An aspartate near the start of the target, a bacterial NIPSNAP domain-containing protein, stood out in the binding site: side chains from two heavy-chain loops of the starting antibody Fv converged on it. Every structure and effect on binding described here was computed, not measured.

Target sequence: MITYIELWKAKSTWNDLSKEERENYTNGLGPAIQKLLDNGVQIISWGANDTATVKKVGYDYFAVWSFPSEDAAREFEKMVESVGWHNYFDQVNASGMTTSPQEVIGQMIQAEALAV

Starting Fv: VH: EVQLQESGPSLVKPSQTLSLTCSVTGDSITKDRWSWIRKFPGNKLEYMGYIGKSGSTYYHPSLKSRISITRDTSKNQYYLQLNSVTTEDTATYYCARHPFDYWGQGTSVTVSS VL: DIVLTQSPATLSVTPGDSVSLSCRASQSVINQLHWYQQKSHESPRLLIKYASKLESGIPSRFSGSGSGTDFTLSINSVETEDFGMYFCQQSLQPHLTFGGGTKLEIK

Computed backbone of the complex, before any changes:
């Protein structure tokens, strides 16, 4: 299982669209999202980043996904590119194998560099 | 009712800058995004770029080294500048409001020695 | 760039005929495909947005269909005022592109 975190912020290209244009774009994404869910991808959570958050990131929204495999994550990234998402949003991602707090803390204690 | 009207020279010499004005009435140019589009001989349409609600711009990548779109909100006008023109820039130039529901009448520009 | 290929290049018909115009995209544009009419010495006129949404003030004899890469503009019972050029345009990318056009002319 892969945990996948997206953080995004609208570009001027998105902000310059009308409400109708934004609605029509997002409605067009539905079939692609449904295909992901049918293939075992899970939505964990989506939200708007709170402006009051201490040490907040410079992005406006977050999504957390669970992927059944690395291949599913790579197909997700291809889909995101193919629907033109990055023309409208600046985005950073974080992802990796879902483990446990104990395993993560153990790695931190060992002070080993993780591969990027 | 929203109306757009292009104005500018009909003849420009190669290597010079083409400058056009779009005058808008019936709406504020700060409420929408506003584009320049051109039609070449042979009926090919080319999108050139826009100026958005906040004054941000977007340019077609093939033109971005030569194009500038600006506005004057007090005159309710926006402008096209296209640098270093060649005969290949000969076209009818239109201004239009997104999502292209209103167009100007077009202005014919010839680039010739 | 997303290339839009329109066919046929020219379509000759008699008023009263029903016709279909094709637009094919080089990659999926989802529903982000729009249709315009341009008559001689006039500016383009928006007919259909988002593949199938009829623009206000456009006669109901015009309709659009398709998604992804293949799109169709249909005119049911062509009228004499309908002759002219027809263009498709995609808005998936901010650098918008137009098709090469179909000329609808009287037979």
């Amino acid at each position: 299982m892969i945990t996948y975190i997206e953080l995004w912020k609208a570009k001027s290209t998105w902000n310059d669209l009308s409400k109708e244009e934004r609605e029509n774009y997002t409605n067009g994404l539905g079939p692609a999202i449904q295909k992901l869910l049918d293939n075992g991808v899970q939505i964990i959570s989506w939200g708007a980043n709170d402006t009051a958050t201490v040490k907040k990131v410079g992005y406006d929204y977050f999504a957390v996904w669970s992927f059944p495999s690395e291949d599913a994550a790579r197909e997700f990234e291809k889909m995101v590119e193919s629907v033109g998402w990055h023309n409208y949003f600046d985005q950073v991602n974080a992802s990796g194998m879902t483990t446990s707090p104990q395993e993560v803390i153990g790695q931190m204690i060992q002070a080993e560099a993780l591969a990027v | 009712e929203v109306q757009l009207q292009e104005s500018g020279p009909s003849l420009v010499k190669p290597s010079q800058t083409l400058s056009l004005t779009c005058s808008v009435t019936g709406d504020s140019i700060t409420k929408d995004r506003w584009s320049w589009i051109r039609k070449f001989p042979g009926n090919k349409l080319e999108y050139m770029g826009y100026i958005g609600k906040s004054g941000s711009t977007y340019y077609h990548p093939s033109l971005k080294s030569r194009i500038s779109i600006t506005r004057d909100t007090s005159k309710n006008q926006y402008y096209l500048q296209l640098n270093s023109v060649t005969t290949e820039d000969t076209a009818t130039y239109y201004c239009a409001r997104h999502p292209f529901d209103y167009w100007g009448q077009g202005t014919s520009v010839t680039v010739s020695s | 760039d997303i290339v839009l290929t329109q066919s046929p290049a020219t379509l000759s018909v008699t008023p009263g005929d029903s016709v279909s115009l094709s637009c094919r995209a080089s990659q999926s544009v989802i529903n982000q495909l729009h249709w315009y009419q341009q008559k001689s010495h006039e500016s383009p006129r928006l007919l259909i947005k988002y593949a199938s949404k009829l623009e206000s003030g456009i006669p109901s004899r015009f309709s659009g269909s398709g998604s992804g890469t293949d799109f169709t503009l249909s005119i049911n019972s062509v009228e004499t005022e309908d002759f002219g050029m027809y263009f498709c345009q995609q808005s998936l990318q901010p650098h918008l592109t137009f098709g090469g056009g179909t000329k609808l002319e009287i037979k």

Numbering is sequential along each chain and follows no antibody scheme. Besides that aspartate, Asp16, the heavy chain met target Thr13 and Glu21. The light chain covered the target helix from Glu20 to Gly28 and a patch formed by Val83, Asn87 and Tyr88. Each round made swaps in the current lead, the best design up to that point.

## Round 1

Light-chain Lys49Glu and Tyr50His replaced a lysine salt-bridged to target Glu20 and a tyrosine resting against Asn24. The pair was predicted to weaken the complex. The histidine still met Asn24 and added a hydrogen bond, but the glutamate sat close to Glu20, making charge repulsion the likelier cause.

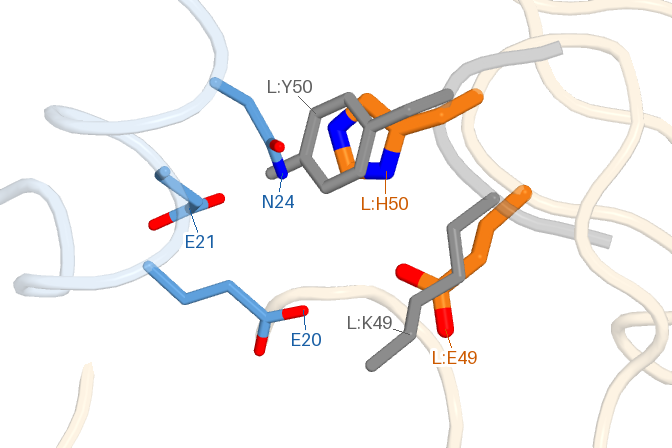
Light-chain Tyr50His and Lys49Glu near target Glu20, Glu21 and Asn24, with old side chains gray, new ones orange and target residues blue. The close-ups each come from a single predicted structure, whose polar contacts are dashed; the description keeps to bonds found in a majority of the models.

## Round 2

Heavy-chain Tyr58Ile changed a CDR-H2 residue lying against target Thr13, and light-chain Leu33Phe changed one with no lasting target contact. With both in place, the binder outperformed the current lead in the prediction, and both were carried forward.

The isoleucine kept Thr13, and light-chain Gln32 settled against target Tyr25. Heavy-chain Tyr50 and light-chain Ser91 lost their hydrogen bonds to target Asp16 and Tyr88, respectively, so the contacts did not clearly explain the gain.

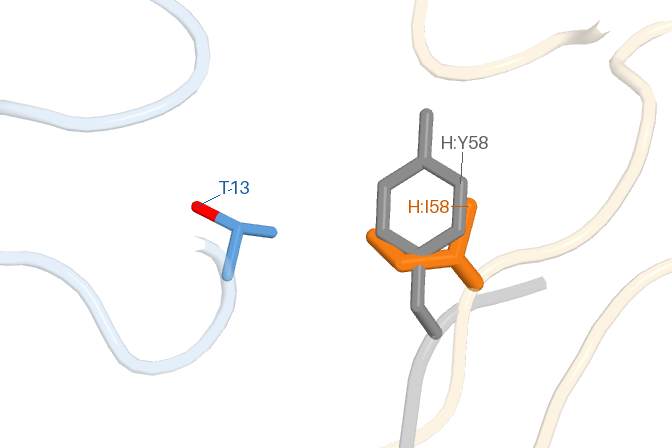
Heavy-chain Tyr58Ile beside target Thr13.

## Round 3

Heavy-chain Arg33Asn removed an arginine that lay against target Asp16 and formed a salt bridge with Glu21, while light-chain Tyr50Arg removed the ring on target Asn24. Predicted binding fell far below that of the current lead.

The asparagine only grazed Asp16, the pose shifted, and heavy-chain Lys53 lost its hydrogen bonds. The new arginine paired with target Glu20, apparently too little to offset the disruption.

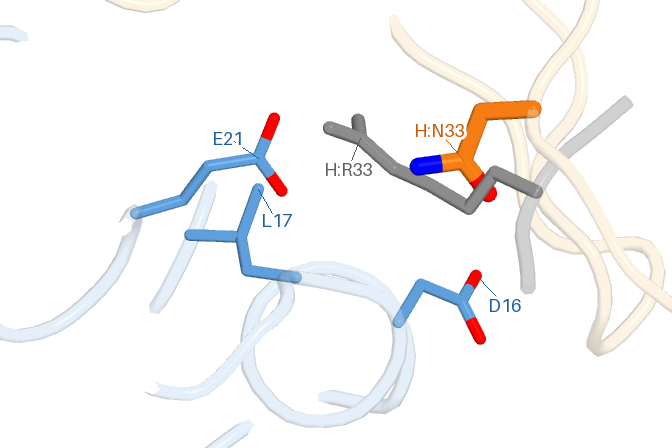
Heavy-chain Arg33Asn with target Asp16, Leu17 and Glu21.

## Round 4

Heavy-chain Ser56Phe replaced a serine hydrogen-bonded to target Asp16, and light-chain Ile30Val shortened a side chain touching target Tyr25 and Gly28. Modelled binding deteriorated. The phenylalanine leaned on target Ser12, and the valine met Gly28 and Val83 but no longer Tyr25. Either the missing hydroxyl or the shorter reach may have been responsible.

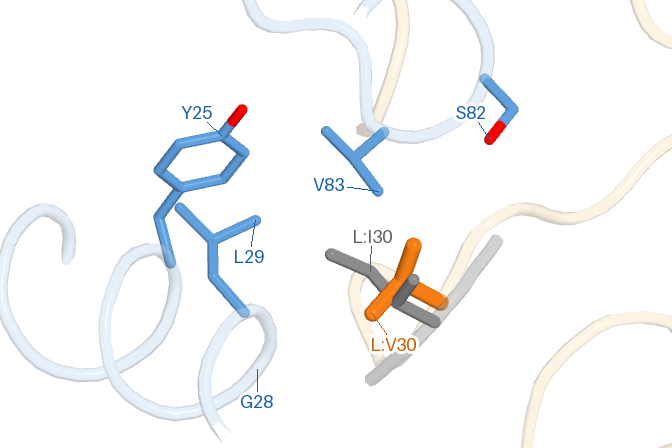
Light-chain Ile30Val among target Tyr25, Gly28, Leu29, Ser82 and Val83.

## Round 5

Heavy-chain Tyr50Arg and Ser54Ile changed residues that brushed target Asp16. Light-chain Tyr50Trp and Lys53Ile changed the ring and the hydrogen-bond donor at target Asn24. Under these swaps, computed affinity went down.

The tryptophan spread across target Glu20, Glu21 and Asn24, but the hydrogen bond to Asn24 disappeared, as did those made by heavy-chain Lys53. Broader packing seemingly did not replace the polar contacts.

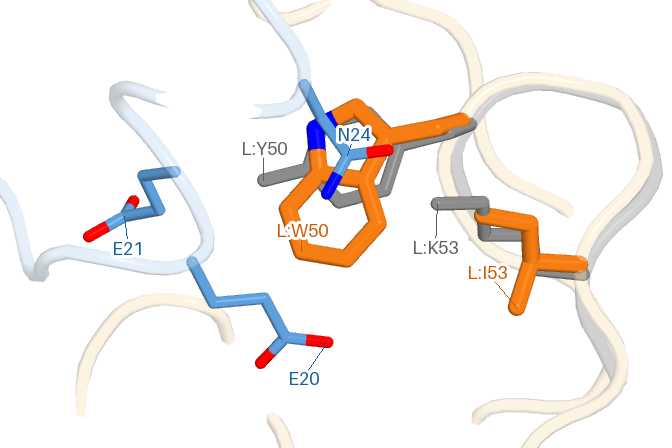
Light-chain Tyr50Trp and Lys53Ile facing target Glu20, Glu21 and Asn24.

## Round 6

Heavy-chain Tyr50Gly removed a ring that skimmed target Thr13 and Asp16, and light-chain Leu92Phe enlarged the CDR-L3 residue on target Val83. The combination was predicted to weaken the complex greatly.

The phenylalanine covered target Ser82 through Gly84, yet the light chain lost its hydrogen bonds to target Asn24 and some packing on Tyr25. The larger ring may have displaced neighbouring loops, or the glycine may have removed internal support.

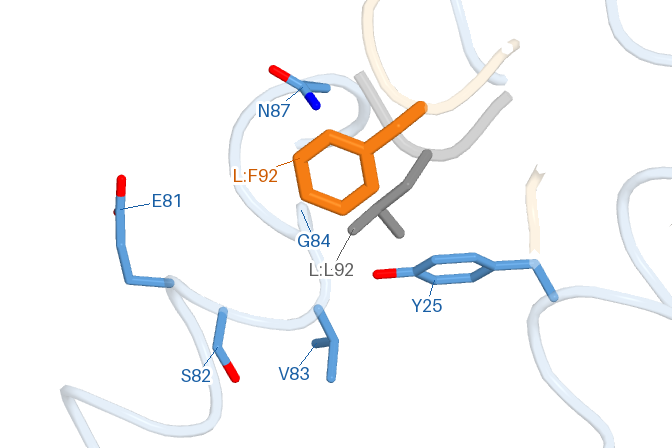
Light-chain Leu92Phe near target Tyr25, Ser82, Val83, Gly84 and Asn87.

## Round 7

Heavy-chain Lys53Ser replaced a residue hydrogen-bonded to target Asp16 and the Leu17 backbone, though close to the like charge of Arg22. Light-chain Asn31Ser shortened one that bonded to the target Asn24 backbone and touched Gly28. With these in place, the modelled binder underperformed the current lead.

The heavy-chain serine still bonded to Asp16, whereas the light-chain serine made no stable contact, probably being too short to reach the helix.

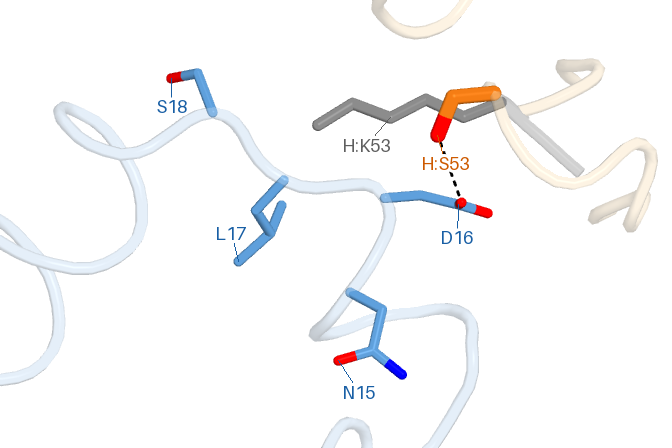
Heavy-chain Lys53Ser beside target Asn15, Asp16, Leu17 and Ser18.

## Round 8

Heavy-chain Arg33His changed the partner of target Asp16 and Glu21, and light-chain Pro94Gln changed a proline against target Asn87. Predicted binding was down against the current lead.

The histidine met Asp16 and Leu17, and the glutamine kept Asn87. Losing the salt bridge may have mattered, although heavy-chain His98 picked up a hydrogen bond to target Glu21 and the glutamine could also have been at fault.

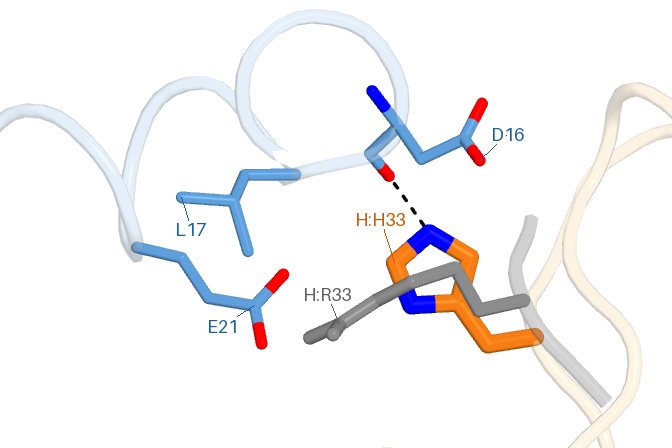
Heavy-chain Arg33His with target Asp16, Leu17 and Glu21.

## Round 9

Heavy-chain Tyr50Met and Ile58Leu changed residues that grazed and packed against target Thr13, respectively. Light-chain Ile30Met altered the contact with target Tyr25 and Gly28, and Leu92Val the one with Val83. Computed binding worsened.

Light-chain Met30 extended to target Leu29 and Val83, and the valine kept Val83, but neither new heavy-chain residue held the target. Uncovering Thr13 may have contributed, though no single cause stood out.

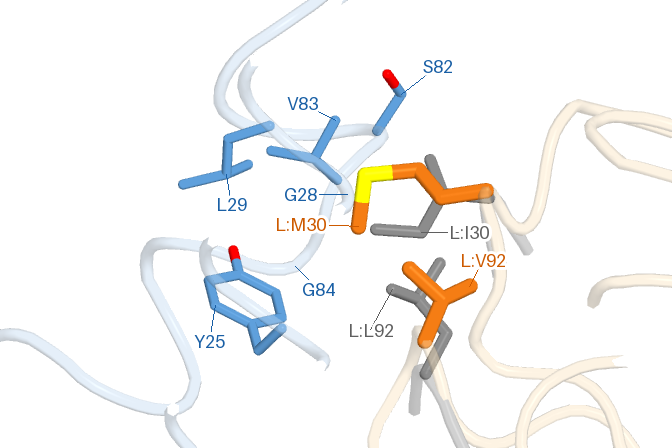
Light-chain Ile30Met and Leu92Val near target Tyr25, Gly28, Leu29 and Val83.

## Round 10

Heavy-chain Tyr50Trp and Ser56Gln changed a glancing contact and a hydrogen bond at target Asp16. Light-chain Tyr50Ser and Leu92Val shrank the residues on target Asn24 and Val83. Under these swaps, predicted affinity dropped.

The glutamine bonded to target Ser12 and Asp16, the serine to Asn24 and the valine backbone to Asn87, while the tryptophan stayed marginal. These contacts did not account for the decline.

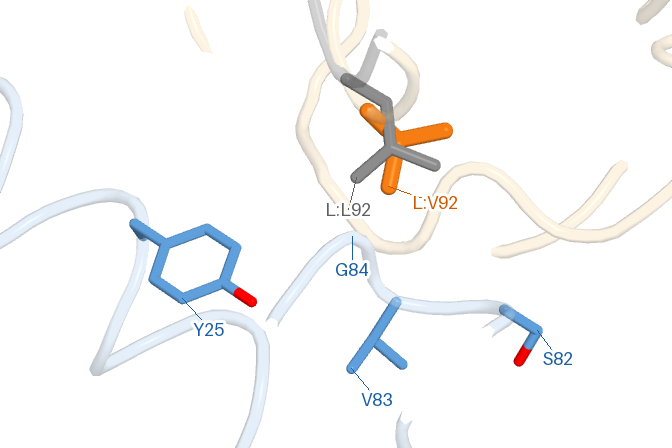
Light-chain Leu92Val beside target Tyr25, Ser82, Val83 and Gly84.

## Round 11

Heavy-chain Arg33Met removed the charge paired with target Glu21, while heavy-chain Tyr50Phe and Ile58Val trimmed residues near target Thr13. Light-chain Ser28Leu enlarged one that just reached target Ser82. The set was predicted to leave the complex about as strong as before, and it was not kept.

The methionine stayed on target Asp16, the leucine met Ser82, and heavy-chain His98 bonded to target Glu21. Such gains may have balanced the lost salt bridge and Thr13 contact.

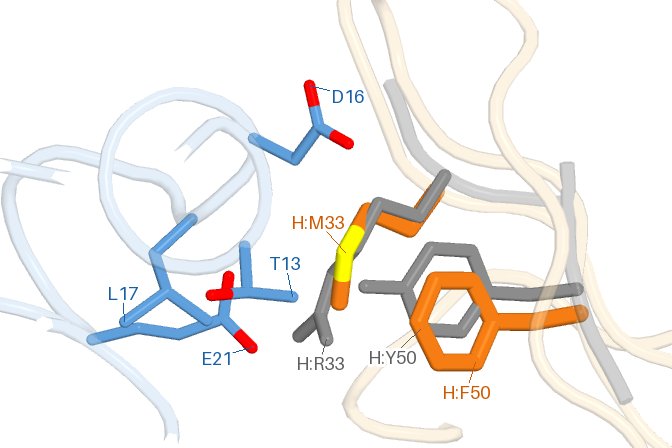
Heavy-chain Arg33Met and Tyr50Phe with target Thr13, Asp16, Leu17 and Glu21.

## Round 12

Heavy-chain Lys53Ser again replaced the lysine at target Asp16 and Leu17, now with light-chain Ser91Gly at the fringe of target Tyr88. With both in place, the binder roughly matched the current lead in the prediction and did not replace it.

Heavy-chain Ser53 and Ser54 both hydrogen-bonded to target Asp16, plausibly standing in for the lysine. This pointed to light-chain Asn31Ser as the likelier liability in round 7.

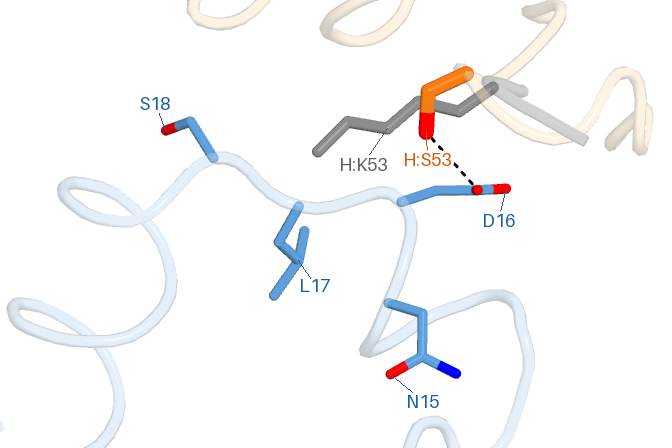
Heavy-chain Lys53Ser near target Asn15, Asp16, Leu17 and Ser18.

## Round 13

Light-chain Asn31Asp and Leu92Asp put acids in place of the amide bonded to the target Asn24 backbone and the leucine on Val83. Predicted binding fell steeply, and the binder could not be placed reliably. New contacts were therefore unknown, but a carboxylate cannot donate a hydrogen bond to a backbone carbonyl and would probably be costly to bury against valine.

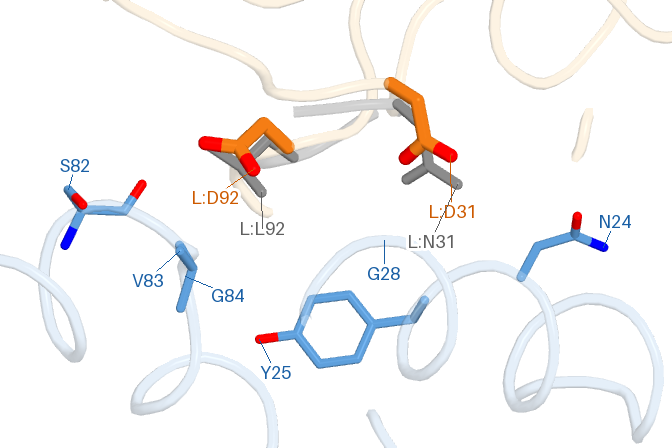
Light-chain Leu92Asp and Asn31Asp laid onto the current lead's pose, near target Asn24, Tyr25, Gly28 and Val83.

## Round 14

Light-chain Asn31Ser, Tyr50Lys and Lys53Tyr changed the residues surrounding target Asn24, and light-chain Leu92Ile changed the one on target Val83. Modelled binding deteriorated sharply.

The pose shifted, and neither the serine nor the new tyrosine held the target. The isoleucine met target Tyr25 and Tyr88, and the new lysine took over the salt bridge to Glu20 from light-chain Lys49. Dismantling the contacts around target Asn24 was a likely cause.

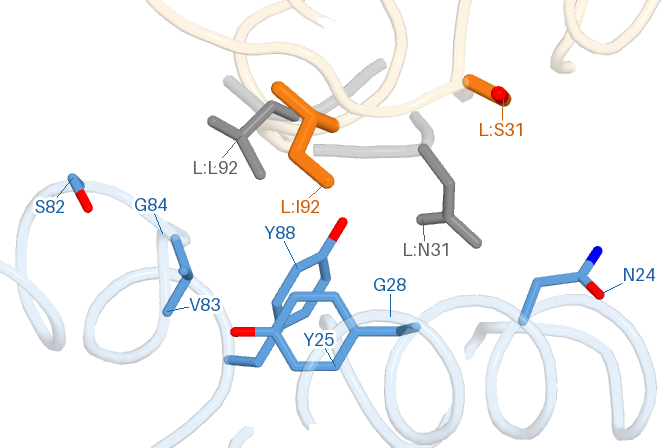
Light-chain Leu92Ile and Asn31Ser with target Asn24, Tyr25, Gly28, Val83 and Tyr88.

## Round 15

Heavy-chain His98Leu changed a CDR-H3 residue without a persistent target contact, and light-chain Pro94Leu replaced the proline on target Asn87. Under this pair, computed affinity went up, and both swaps joined the current lead.

Light-chain Leu94 spanned target Thr13, Asn87 and Tyr88, suggesting that a longer nonpolar side chain filled the space between them better. Heavy-chain Leu98 stayed off the target but may have helped indirectly.

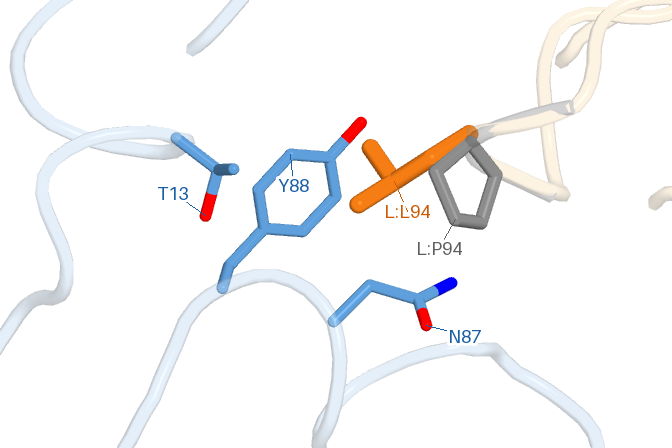
Light-chain Pro94Leu among target Thr13, Asn87 and Tyr88.

## Round 16

Heavy-chain Ser56Gly removed a side chain that by now only brushed target Ser12. Heavy-chain Asp32His and light-chain Glu55His and Leu96Ser changed residues with no regular target contact. The set was predicted to strengthen the complex and was carried forward.

None of the new residues engaged the target, so contacts left the gain unexplained. Removing two acids might have eased long-range repulsion from this acidic site.

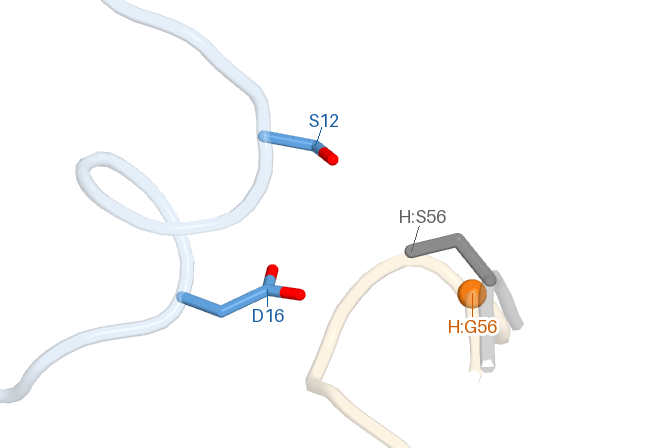
Heavy-chain Ser56Gly near target Ser12 and Asp16.

## Round 17

Heavy-chain Pro99Lys replaced a proline against target Glu21, and light-chain Ile30Tyr replaced an isoleucine then lying on target Tyr25 and Val83. With these in place, the modelled binder fell short of the current lead.

The lysine added a salt bridge to target Glu20. The tyrosine, however, traded target Tyr25 for Ser82, and its light-chain neighbours Asn31 and Gln32 lost packing, suggesting that the ring crowded CDR-L1.

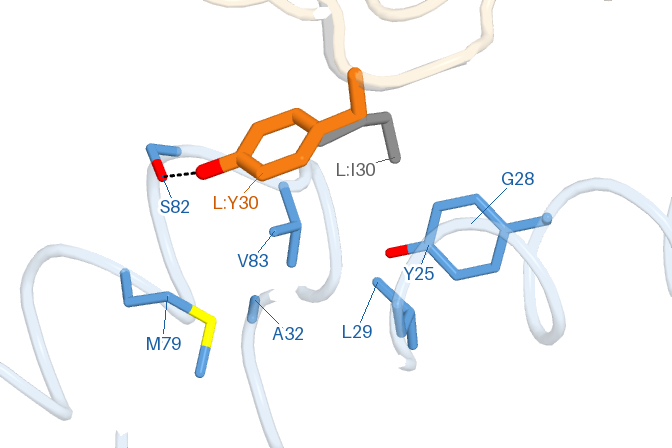
Light-chain Ile30Tyr among target Tyr25, Gly28, Leu29, Ser82 and Val83.

## Round 18

Heavy-chain Gly52Tyr and light-chain Ser28Arg enlarged residues that skimmed target Asp16 and Ser82, respectively. Light-chain Tyr50Ala cut back the ring on target Asn24, and light-chain Leu94Thr shortened the residue spanning target Thr13, Asn87 and Tyr88. Predicted binding was far down against the current lead.

The new tyrosine covered target Ser12, Thr13 and Asp16, and the alanine still met Asn24, but the threonine kept only Asn87. Reduced light-chain packing or crowding at Asp16 could have caused the loss.

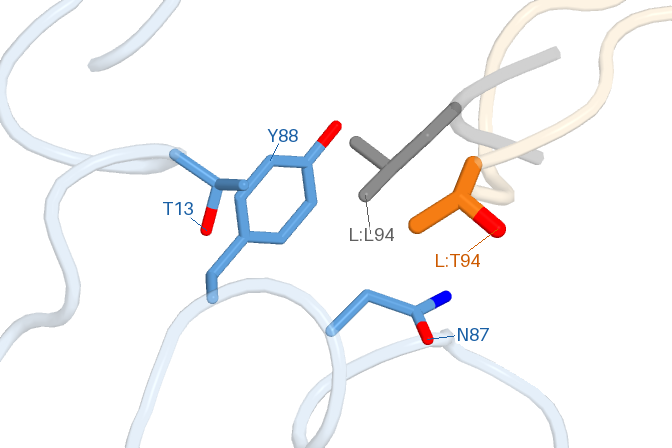
Light-chain Leu94Thr with target Thr13, Asn87 and Tyr88.

## The resulting design and the target's preferences

The best design came from round 16. It carried heavy-chain Asp32His, Ser56Gly, Tyr58Ile and His98Leu, with light-chain Leu33Phe, Glu55His, Pro94Leu and Leu96Ser. Its predicted binding was far better than at the start, and its interface was modelled with confidence.

Final Fv: VH: EVQLQESGPSLVKPSQTLSLTCSVTGDSITKHRWSWIRKFPGNKLEYMGYIGKSGGTIYHPSLKSRISITRDTSKNQYYLQLNSVTTEDTATYYCARLPFDYWGQGTSVTVSS VL: DIVLTQSPATLSVTPGDSVSLSCRASQSVINQFHWYQQKSHESPRLLIKYASKLHSGIPSRFSGSGSGTDFTLSINSVETEDFGMYFCQQSLQLHSTFGGGTKLEIK

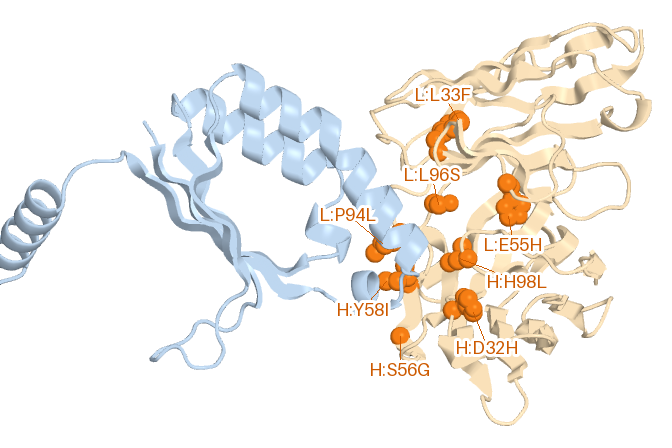
The final complex, with the target pale blue, the binder pale orange and side chains that differ from the start as orange spheres.

Because swaps always came in groups, preferences at single positions remained inferences. Along the target helix, the predictions favored light-chain Asn31 and Lys53 as hydrogen-bond partners for target Asn24, the light-chain Tyr50 ring against that same residue, and positive light-chain Lys49 opposite target Glu20. They also favored medium-sized aliphatic side chains: light-chain Ile30 and Leu92 around target Tyr25 and Val83, light-chain Leu94 across target Thr13, Asn87 and Tyr88, and heavy-chain Ile58 on target Thr13.

Heavy-chain Arg33 and Lys53 held target Asp16, with the arginine also pairing with Glu21, though methionine at the first position and serine at the second were each tolerated in one combination. The predictions argued against acids at light-chain positions 31, 49 and 92, aromatic rings at light-chain 30 and 92, and new contacts gained at the expense of those with target Asn24 and Tyr25.